User: The target is an AraC family transcriptional regulator from an unclassified Bradyrhizobium.

Target sequence: MVMRFRELIEQHYRDHPPLGFYARKLGVTTARLNSCCRVTTGRSSLALINDRLLTEAKRSLLYSDMTVNEIGVALGYDDAAYFNRFFSRRVGLPPGRFRDTPYLGTAEVDRVHWIKLEL

Starting minibinder sequence: MEELLEEMLETVREMKEYFKKNGPPEDDDEKVVELAEKLYEKVLEVGRRRGLSDSEALQGFRVQHYIYDLSNIYYEADALEKILERELEKERQ

A model of the two together, with the target as the first chain:
Amino acid sequence: MVMRFRELIEQHYRDHPPLGFYARKLGVTTARLNSCCRVTTGRSSLALINDRLLTEAKRSLLYSDMTVNEIGVALGYDDAAYFNRFFSRRVGLPPGRFRDTPYLGTAEVDRVHWIKLEL
Amino acid sequence: MEELLEEMLETVREMKEYFKKNGPPEDDDEKVVELAEKLYEKVLEVGRRRGLSDSEALQGFRVQHYIYDLSNIYYEADALEKILERELEKERQ
């Protein structure tokens, strides 16, 4: 089930469908989907979806010319403030800081370098 | 319809009590994930009874931003509660 769920996430994550959309596609309830994800991965179904969104956000910030607002829109956020909050809470830096922080041999730069390597 | 709206309001109030004790939720907060999914299923059911698409229903209750970032519920719970109270009042008339 979790393998199939990850395939559906890849196809649909940009559209921000409710979790019920995925559960219906898998022929299960949302409660069962959550239970299966926790048993198999130790993480909720929501956390797995958000992991994919975050990975793509980081890739777009590092490897494209898109503005922060354009990245948010491409990832299905209709308000830049929500994308900024989503990213900042999970990464510890605003998206613009994540993109623009140069590589230096300081503790702050080392932390940002670490975050970028986790892509 | 009234019962659905009452259940949604109760769910939001339960989340608010949980937040008072625990602060903003993480993605893996099992209690908040459970309550949020319960809320979204009812929002979608209200939407279906009103002839709305899933997207229209979520936007009408201003919950489209909560689906993937549960911390938004923490910051916006009072506003959501007021929306539900207004919807319930309309239904009782």

Model: All structures and binding effects here are model predictions, and experiments might show something different.

User: The first mutant is D69V. The binder's D69, in a loop, forms a salt bridge with the target's R90. How does its predicted binding compare with the starting design's?

Model: It is predicted to bind worse, with no reliable placement on the target. Valine cannot pair with arginine, so the missing negative charge probably matters. The starting design stays.

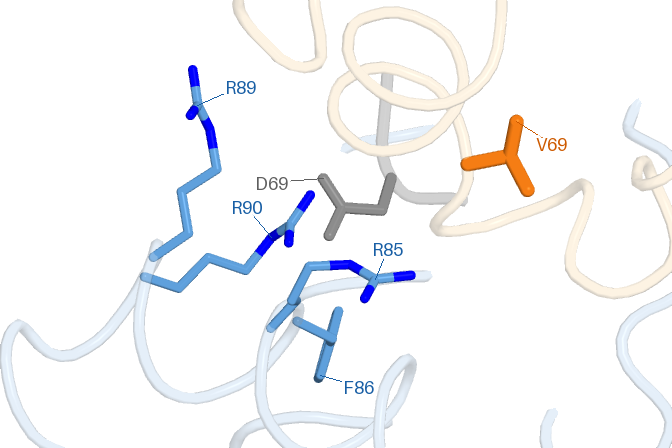
D69V near the target's R85, F86, R89 and R90, with the old side chain gray, the new one orange and target residues blue. These views use one predicted model apiece and draw its polar contacts as dashes; a bond that most other predictions lack is treated as absent in the text.

User: Next is E30M/I67V. E30, in the binder's helix 2, rests against the target's R38, and I67, in helix 4, against its P18. Characterise the predicted outcome.

Model: Predicted binding improves, making this the best design so far. M30 lies against the target's T30 and N34, while V67 still meets P18. The binder's D28 gains a salt bridge to R38, though its P25 and D27 lose some contacts. Flexible, uncharged methionine may suit that patch, but neither replacement is tested alone.

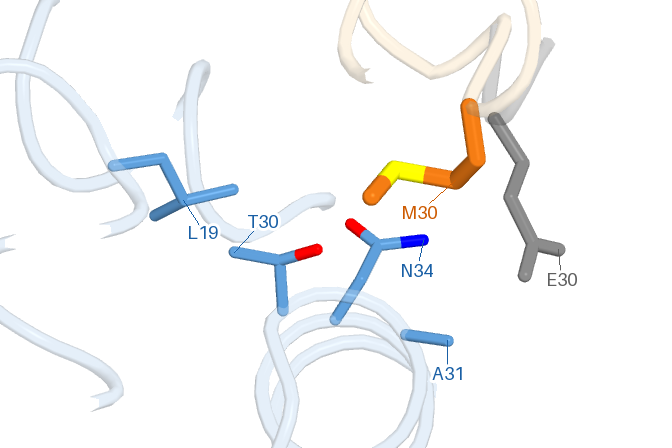
E30M near the target's L19, T30, A31 and N34, with the old binder overlaid on the new pose.

User: In M30P/H65R/V67I, M30 starts against the target's T30 and N34, and V67 against P18. H65, in helix 4, touches the target's Y77 and Y82 and hydrogen-bonds to D78. Is predicted affinity enhanced over the best design so far?

Model: No, it is predicted to fall sharply, and no dependable complex emerges. Proline may disturb helix 2, and arginine may fit poorly where histidine's ring sat, but their effects cannot be separated.

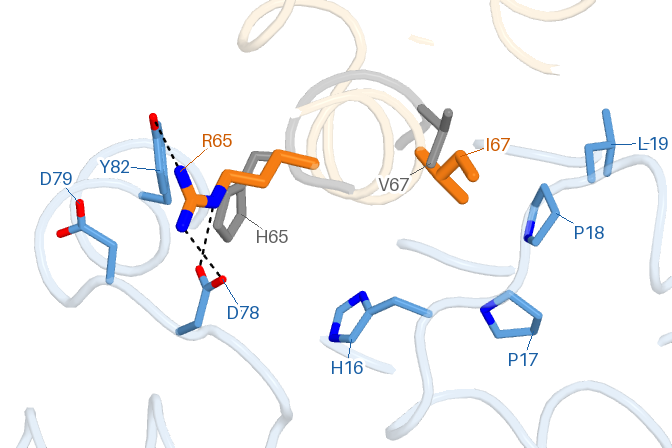
H65R and V67I near the target's H16, P18, D78 and Y82.

User: Take V33I/Q64R. V33, in helix 2, only grazes the target's L19 and L46, and Q64, in helix 4, hydrogen-bonds to its D78. Is this mutant expected to bind worse?

Model: No, it is expected to bind better, and both replacements carry forward. I33 reaches L46, and R64 forms a salt bridge with D78. Extra hydrophobic bulk and a complementary charge could each contribute.

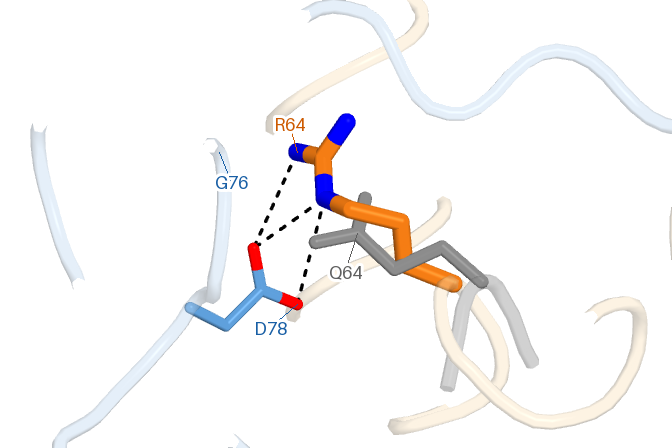
Q64R beside the target's G76 and D78.

User: Now Q59Y/E76I. Q59, in helix 3, brushes the target's D78. E76, in helix 5, touches and hydrogen-bonds to the target's Y82 and pairs with R85. How does it compare with the best design so far in the predictions?

Model: It is predicted to bind far worse. Y59 rests on D78, but I76 makes no lasting contact, and the binder's N72 loses its hydrogen bond to R85. Losing glutamate's polar bonds is a plausible cause, though Q59Y may share the blame.

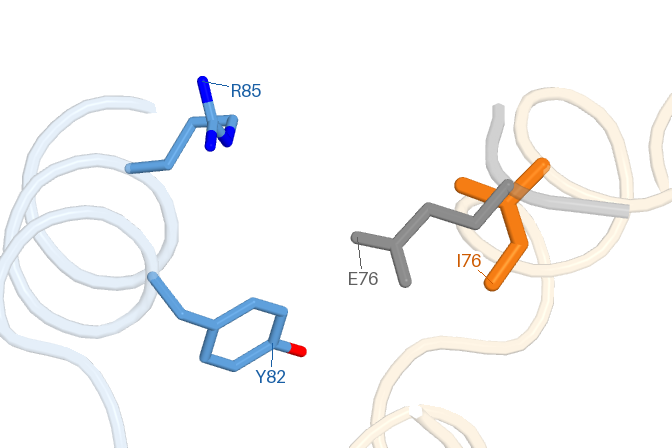
E76I beside the target's Y82 and R85.

User: Consider D27Y/E76A. The binder's loop residue D27 lightly touches the target's S44, L46 and A47, while E76 holds its Y82 and R85. What is the computed outcome?

Model: Computed binding is severely impaired, with no trustworthy pose. Alanine cannot make E76's bonds, and tyrosine puts a bulky ring in place of a small acid. Either could be responsible.

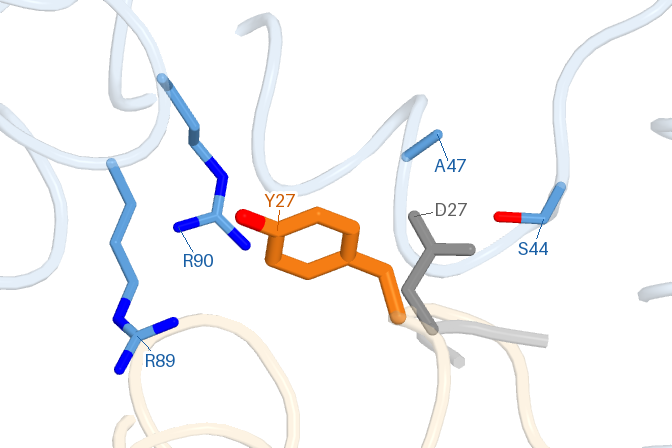
D27Y near the target's S44, A47, R89 and R90, overlaid on the earlier pose.

User: E37R/E76A removes the same bonds to the target's Y82 and R85. E37, in helix 2, lies against the target's P18 and L19 and hydrogen-bonds to the backbone of L19 and G20. Does predicted affinity rise?

Model: No, predicted affinity is greatly diminished, and the binder's position becomes uncertain. Arginine cannot accept hydrogen bonds as glutamate does. Every mutant lacking E76 also fares badly, suggesting it matters, although it is never replaced alone.

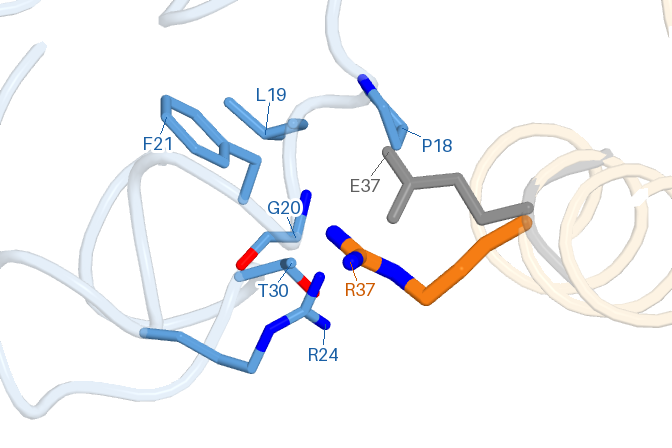
E37R near the target's P18, L19, G20 and R24, overlaid on the earlier pose.

User: Next is E37Q/Q59R/Y68I. E37 has those same contacts, and Q59 skims the target's D78. The binder's loop residue Y68 touches the target's H16, P17, I49 and L53 and hydrogen-bonds with P17 and N50. Is it predicted to bind worse?

Model: No, better by prediction, so it becomes the best design so far. Q37 keeps P18 and the bond to G20, and R59 pairs with D78. I68 retains H16 and its backbone bond to N50, while the binder's H65 gains a hydrogen bond to H16. Glutamine's amide and the added charge plausibly suit these partners, but no replacement can take sole credit.

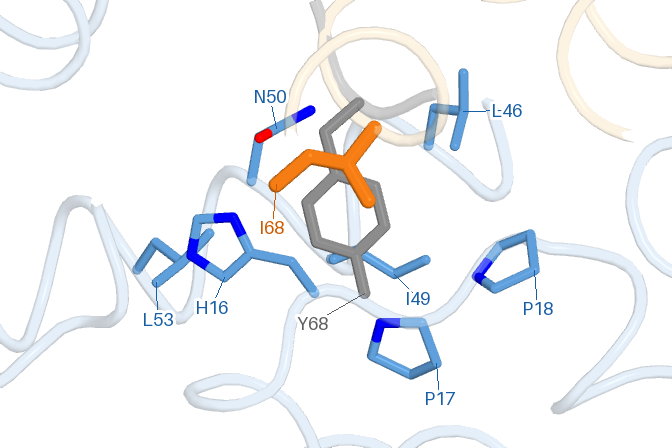
Y68I near the target's H16, P17, I49, N50 and L53.

User: In M30E/R64Q, M30 initially contacts the target's T30, A31 and N34. R64 pairs with the target's D78 and hydrogen-bonds to the backbone of R14 and G76. How does modelled binding compare with the best design so far?

Model: Modelled binding is worse. E30 forms a salt bridge with the target's R38, but Q64 hardly reaches D78, and the binder's I33, Q37 and H65 each lose contact with a partner. The new pairing apparently fails to repay what methionine and arginine provide.

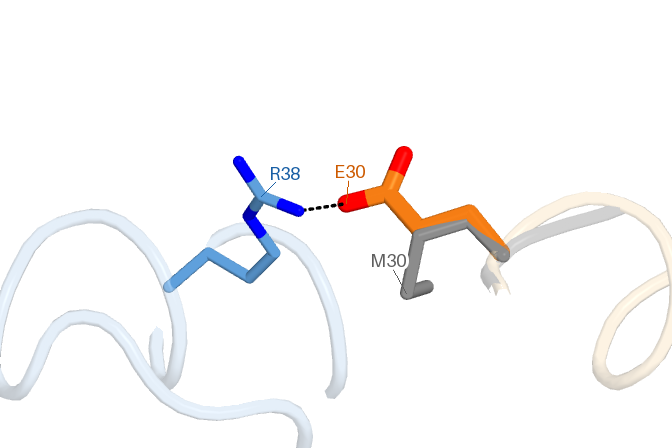
M30E beside the target's R38, with the old binder overlaid on the new pose.

User: Now D27Y/Y75W. D27 hydrogen-bonds to the target's S44, and Y75, in helix 5, just brushes its R89. Characterise the predicted binding.

Model: It is predicted to be heavily impaired, without a credible docked arrangement. Both side chains grow, so crowding is possible, as is a cost from losing aspartate's charge.

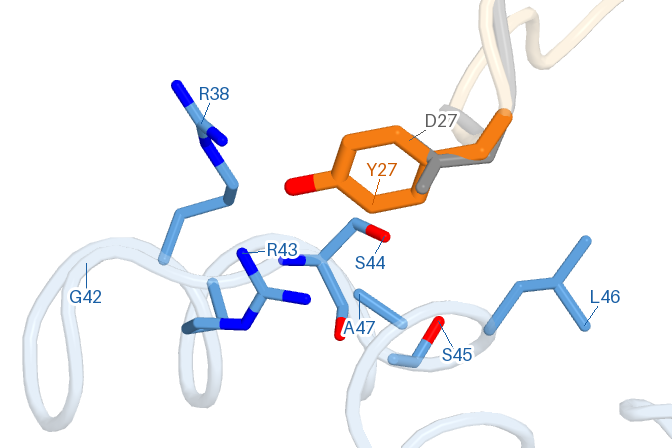
D27Y near the target's R38, S44, L46 and A47, overlaid on the earlier pose.

User: What about D27E/D69G? D27 bonds to the target's S44, and D69 forms salt bridges with its R89 and R90. Is computed affinity enhanced?

Model: No, computed affinity drops steeply, and the pose is unreliable. Glycine removes the acid facing those arginines, echoing D69V, and may loosen the loop. Whether the longer glutamate is tolerated at 27 remains unclear.

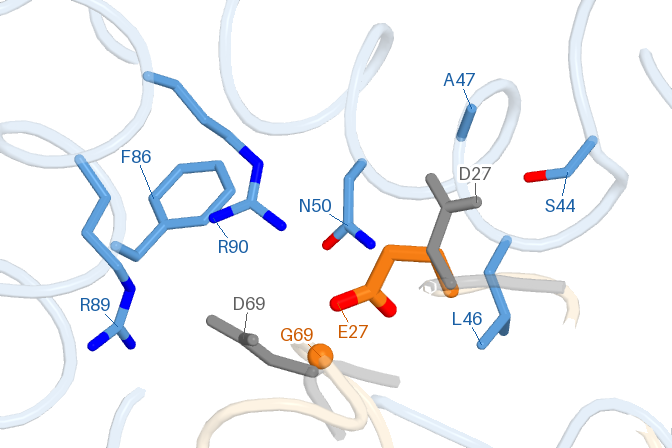
D27E and D69G near the target's S44, N50, R89 and R90, overlaid on the earlier pose.

User: Next is N22H. N22, in helix 1, has no consistent contact with the target. Is the mutant expected to bind worse?

Model: No, it is expected to bind about equally. H22 also stays off the target, which probably explains the indifference. The best design so far keeps N22.

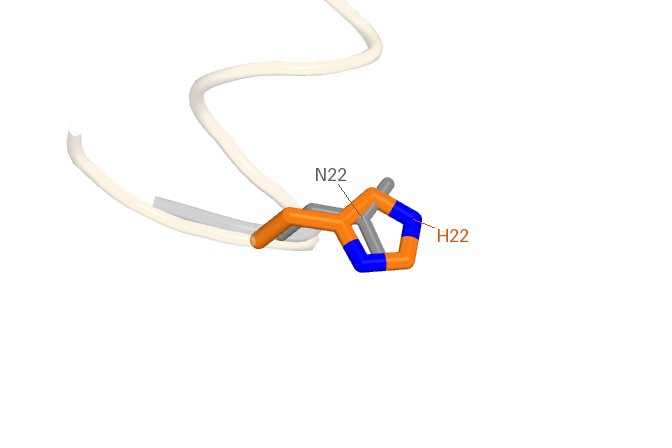
N22H, with no target residue close enough to draw.

User: Take L70T. L70, in helix 5, rests against the target's L46. How does predicted binding compare with the best design so far?

Model: It is predicted to be much worse. T70 has no sustained contact, and the binder's R59 loses its salt bridge to D78. Threonine is shorter and more polar, so it likely cannot reproduce the hydrophobic fit between the leucines.

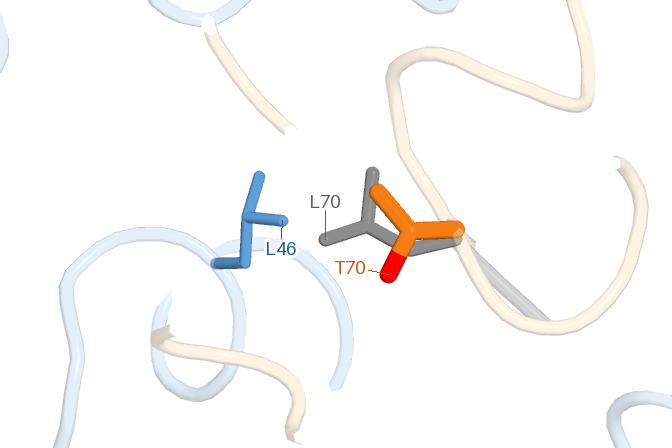
L70T beside the target's L46.

User: Now D27R, replacing the aspartate that hydrogen-bonds to the target's S44. Describe the modelled outcome.

Model: Modelled binding is badly impaired, with no convincing pose. This time the effect belongs to position 27 alone. Together with the tyrosine and glutamate mutants, it suggests that a short, acidic side chain fits best here.

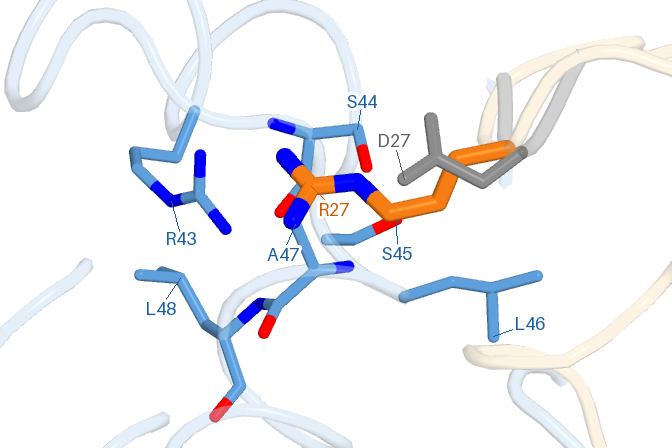
D27R near the target's R43, S44, L46 and A47, overlaid on the earlier pose.

User: Consider G60P. G60, in helix 3, makes no lasting contact with the target. Is predicted affinity enhanced?

Model: Yes, predicted affinity is enhanced, and G60P carries forward. P60 also stays off the target, but the binder's R62 now rests on the target's Y82, while R59 loses its salt bridge to D78. Proline may stiffen the backbone in a useful shape, though the contacts alone do not explain the gain.

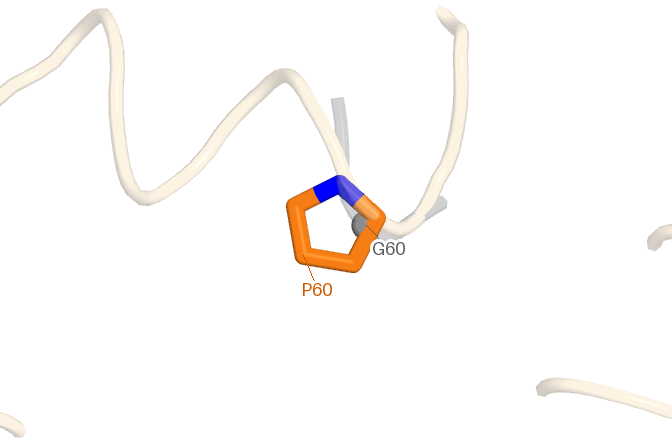
G60P, with no target residue close enough to draw.

User: Next is F19V/N22H/K38E. The binder's F19 and N22, in helix 1, and K38, in helix 2, all lack persistent target contacts. Is it predicted to bind worse than the best design so far?

Model: Yes, it is predicted to bind worse. The new residues also stay off the target. The binder's H65 and I68 gain some packing, but R62 leaves the target's Y82, and R64 and H65 lose hydrogen bonds to its D15 and H16. The effect looks indirect.

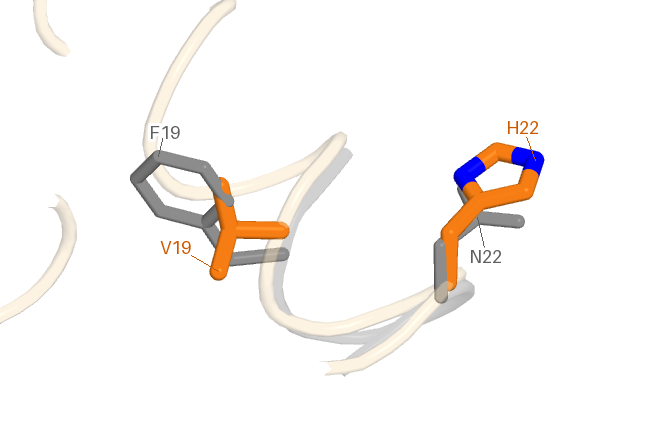
F19V and N22H, with no target residue close enough to draw.

User: And F19V alone, at that same position off the interface? How does its computed binding compare?

Model: Computed binding is worse. Despite some new contacts elsewhere, the same links to the target's Y82, D15 and H16 disappear, so F19V suffices for those losses. The large ring may support the binder's fold and thereby position its binding residues.

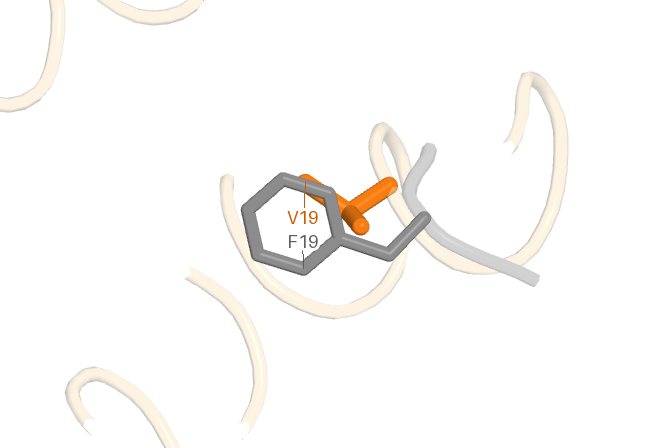
F19V, with no target residue close enough to draw.

User: Now E10K/F19V. Both positions are in helix 1, without regular target contact. Characterise the predicted outcome.

Model: Predicted binding is impaired. Neither new residue engages the target, the same links vanish, and the binder's R62 sits near the like-charged R85 of the target. F19V could account for the decline, and E10K does not rescue it.

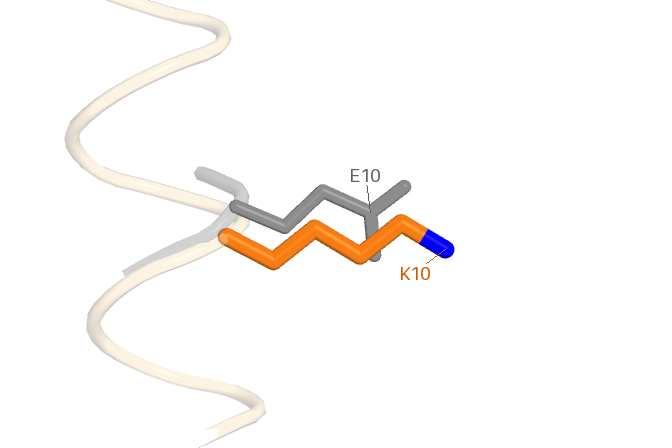
E10K, with no target residue close enough to draw.

User: Which design is best overall, and what does this target want from a binder?

Model: The best carries E30M/V33I/E37Q/Q59R/G60P/Q64R/I67V/Y68I. It is predicted to bind far better than the starting design, with a confidently modelled interface.

Final sequence: MEELLEEMLETVREMKEYFKKNGPPEDDDMKVIELAQKLYEKVLEVGRRRGLSDSEALRPFRVRHYVIDLSNIYYEADALEKILERELEKERQ

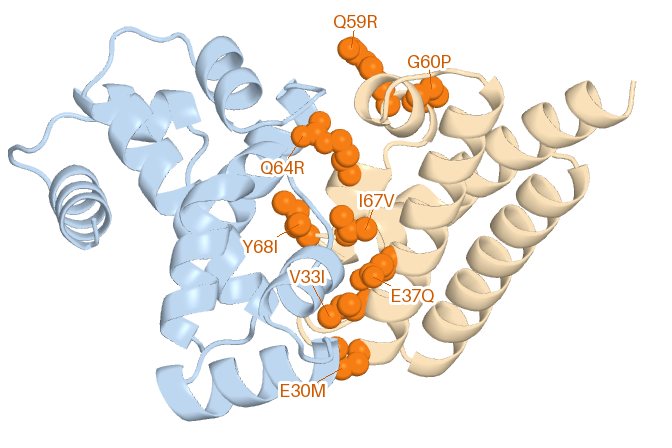
The whole final complex, with the target pale blue, the binder pale orange and side chains that differ from the start as orange spheres.

The predictions favor acids facing the target's arginines: binder D27 and D28 at R38, E41 at R24, D69 at R90 and E76 at R85. Around the target's D78 and Y82, they favor the binder's positively charged R64 and the ring of H65, with R62, N72 and E76 also meeting Y82.

They favor nonpolar side chains elsewhere: binder L70 and I33 against the target's L46, M30 against T30, A31 and N34, V67 against P18 and I68 against H16. The binder's Q37 supplies a neutral amide for the target's backbone at G20. Many of these preferences rest on combined replacements or modelled contacts alone.

Off the interface, the predictions favor the binder's P60 and F19. They argue against removing the acid at binder position 69 or, less certainly, 76, putting a large or positive residue at 27, making 70 small and polar, or shrinking 19 to valine.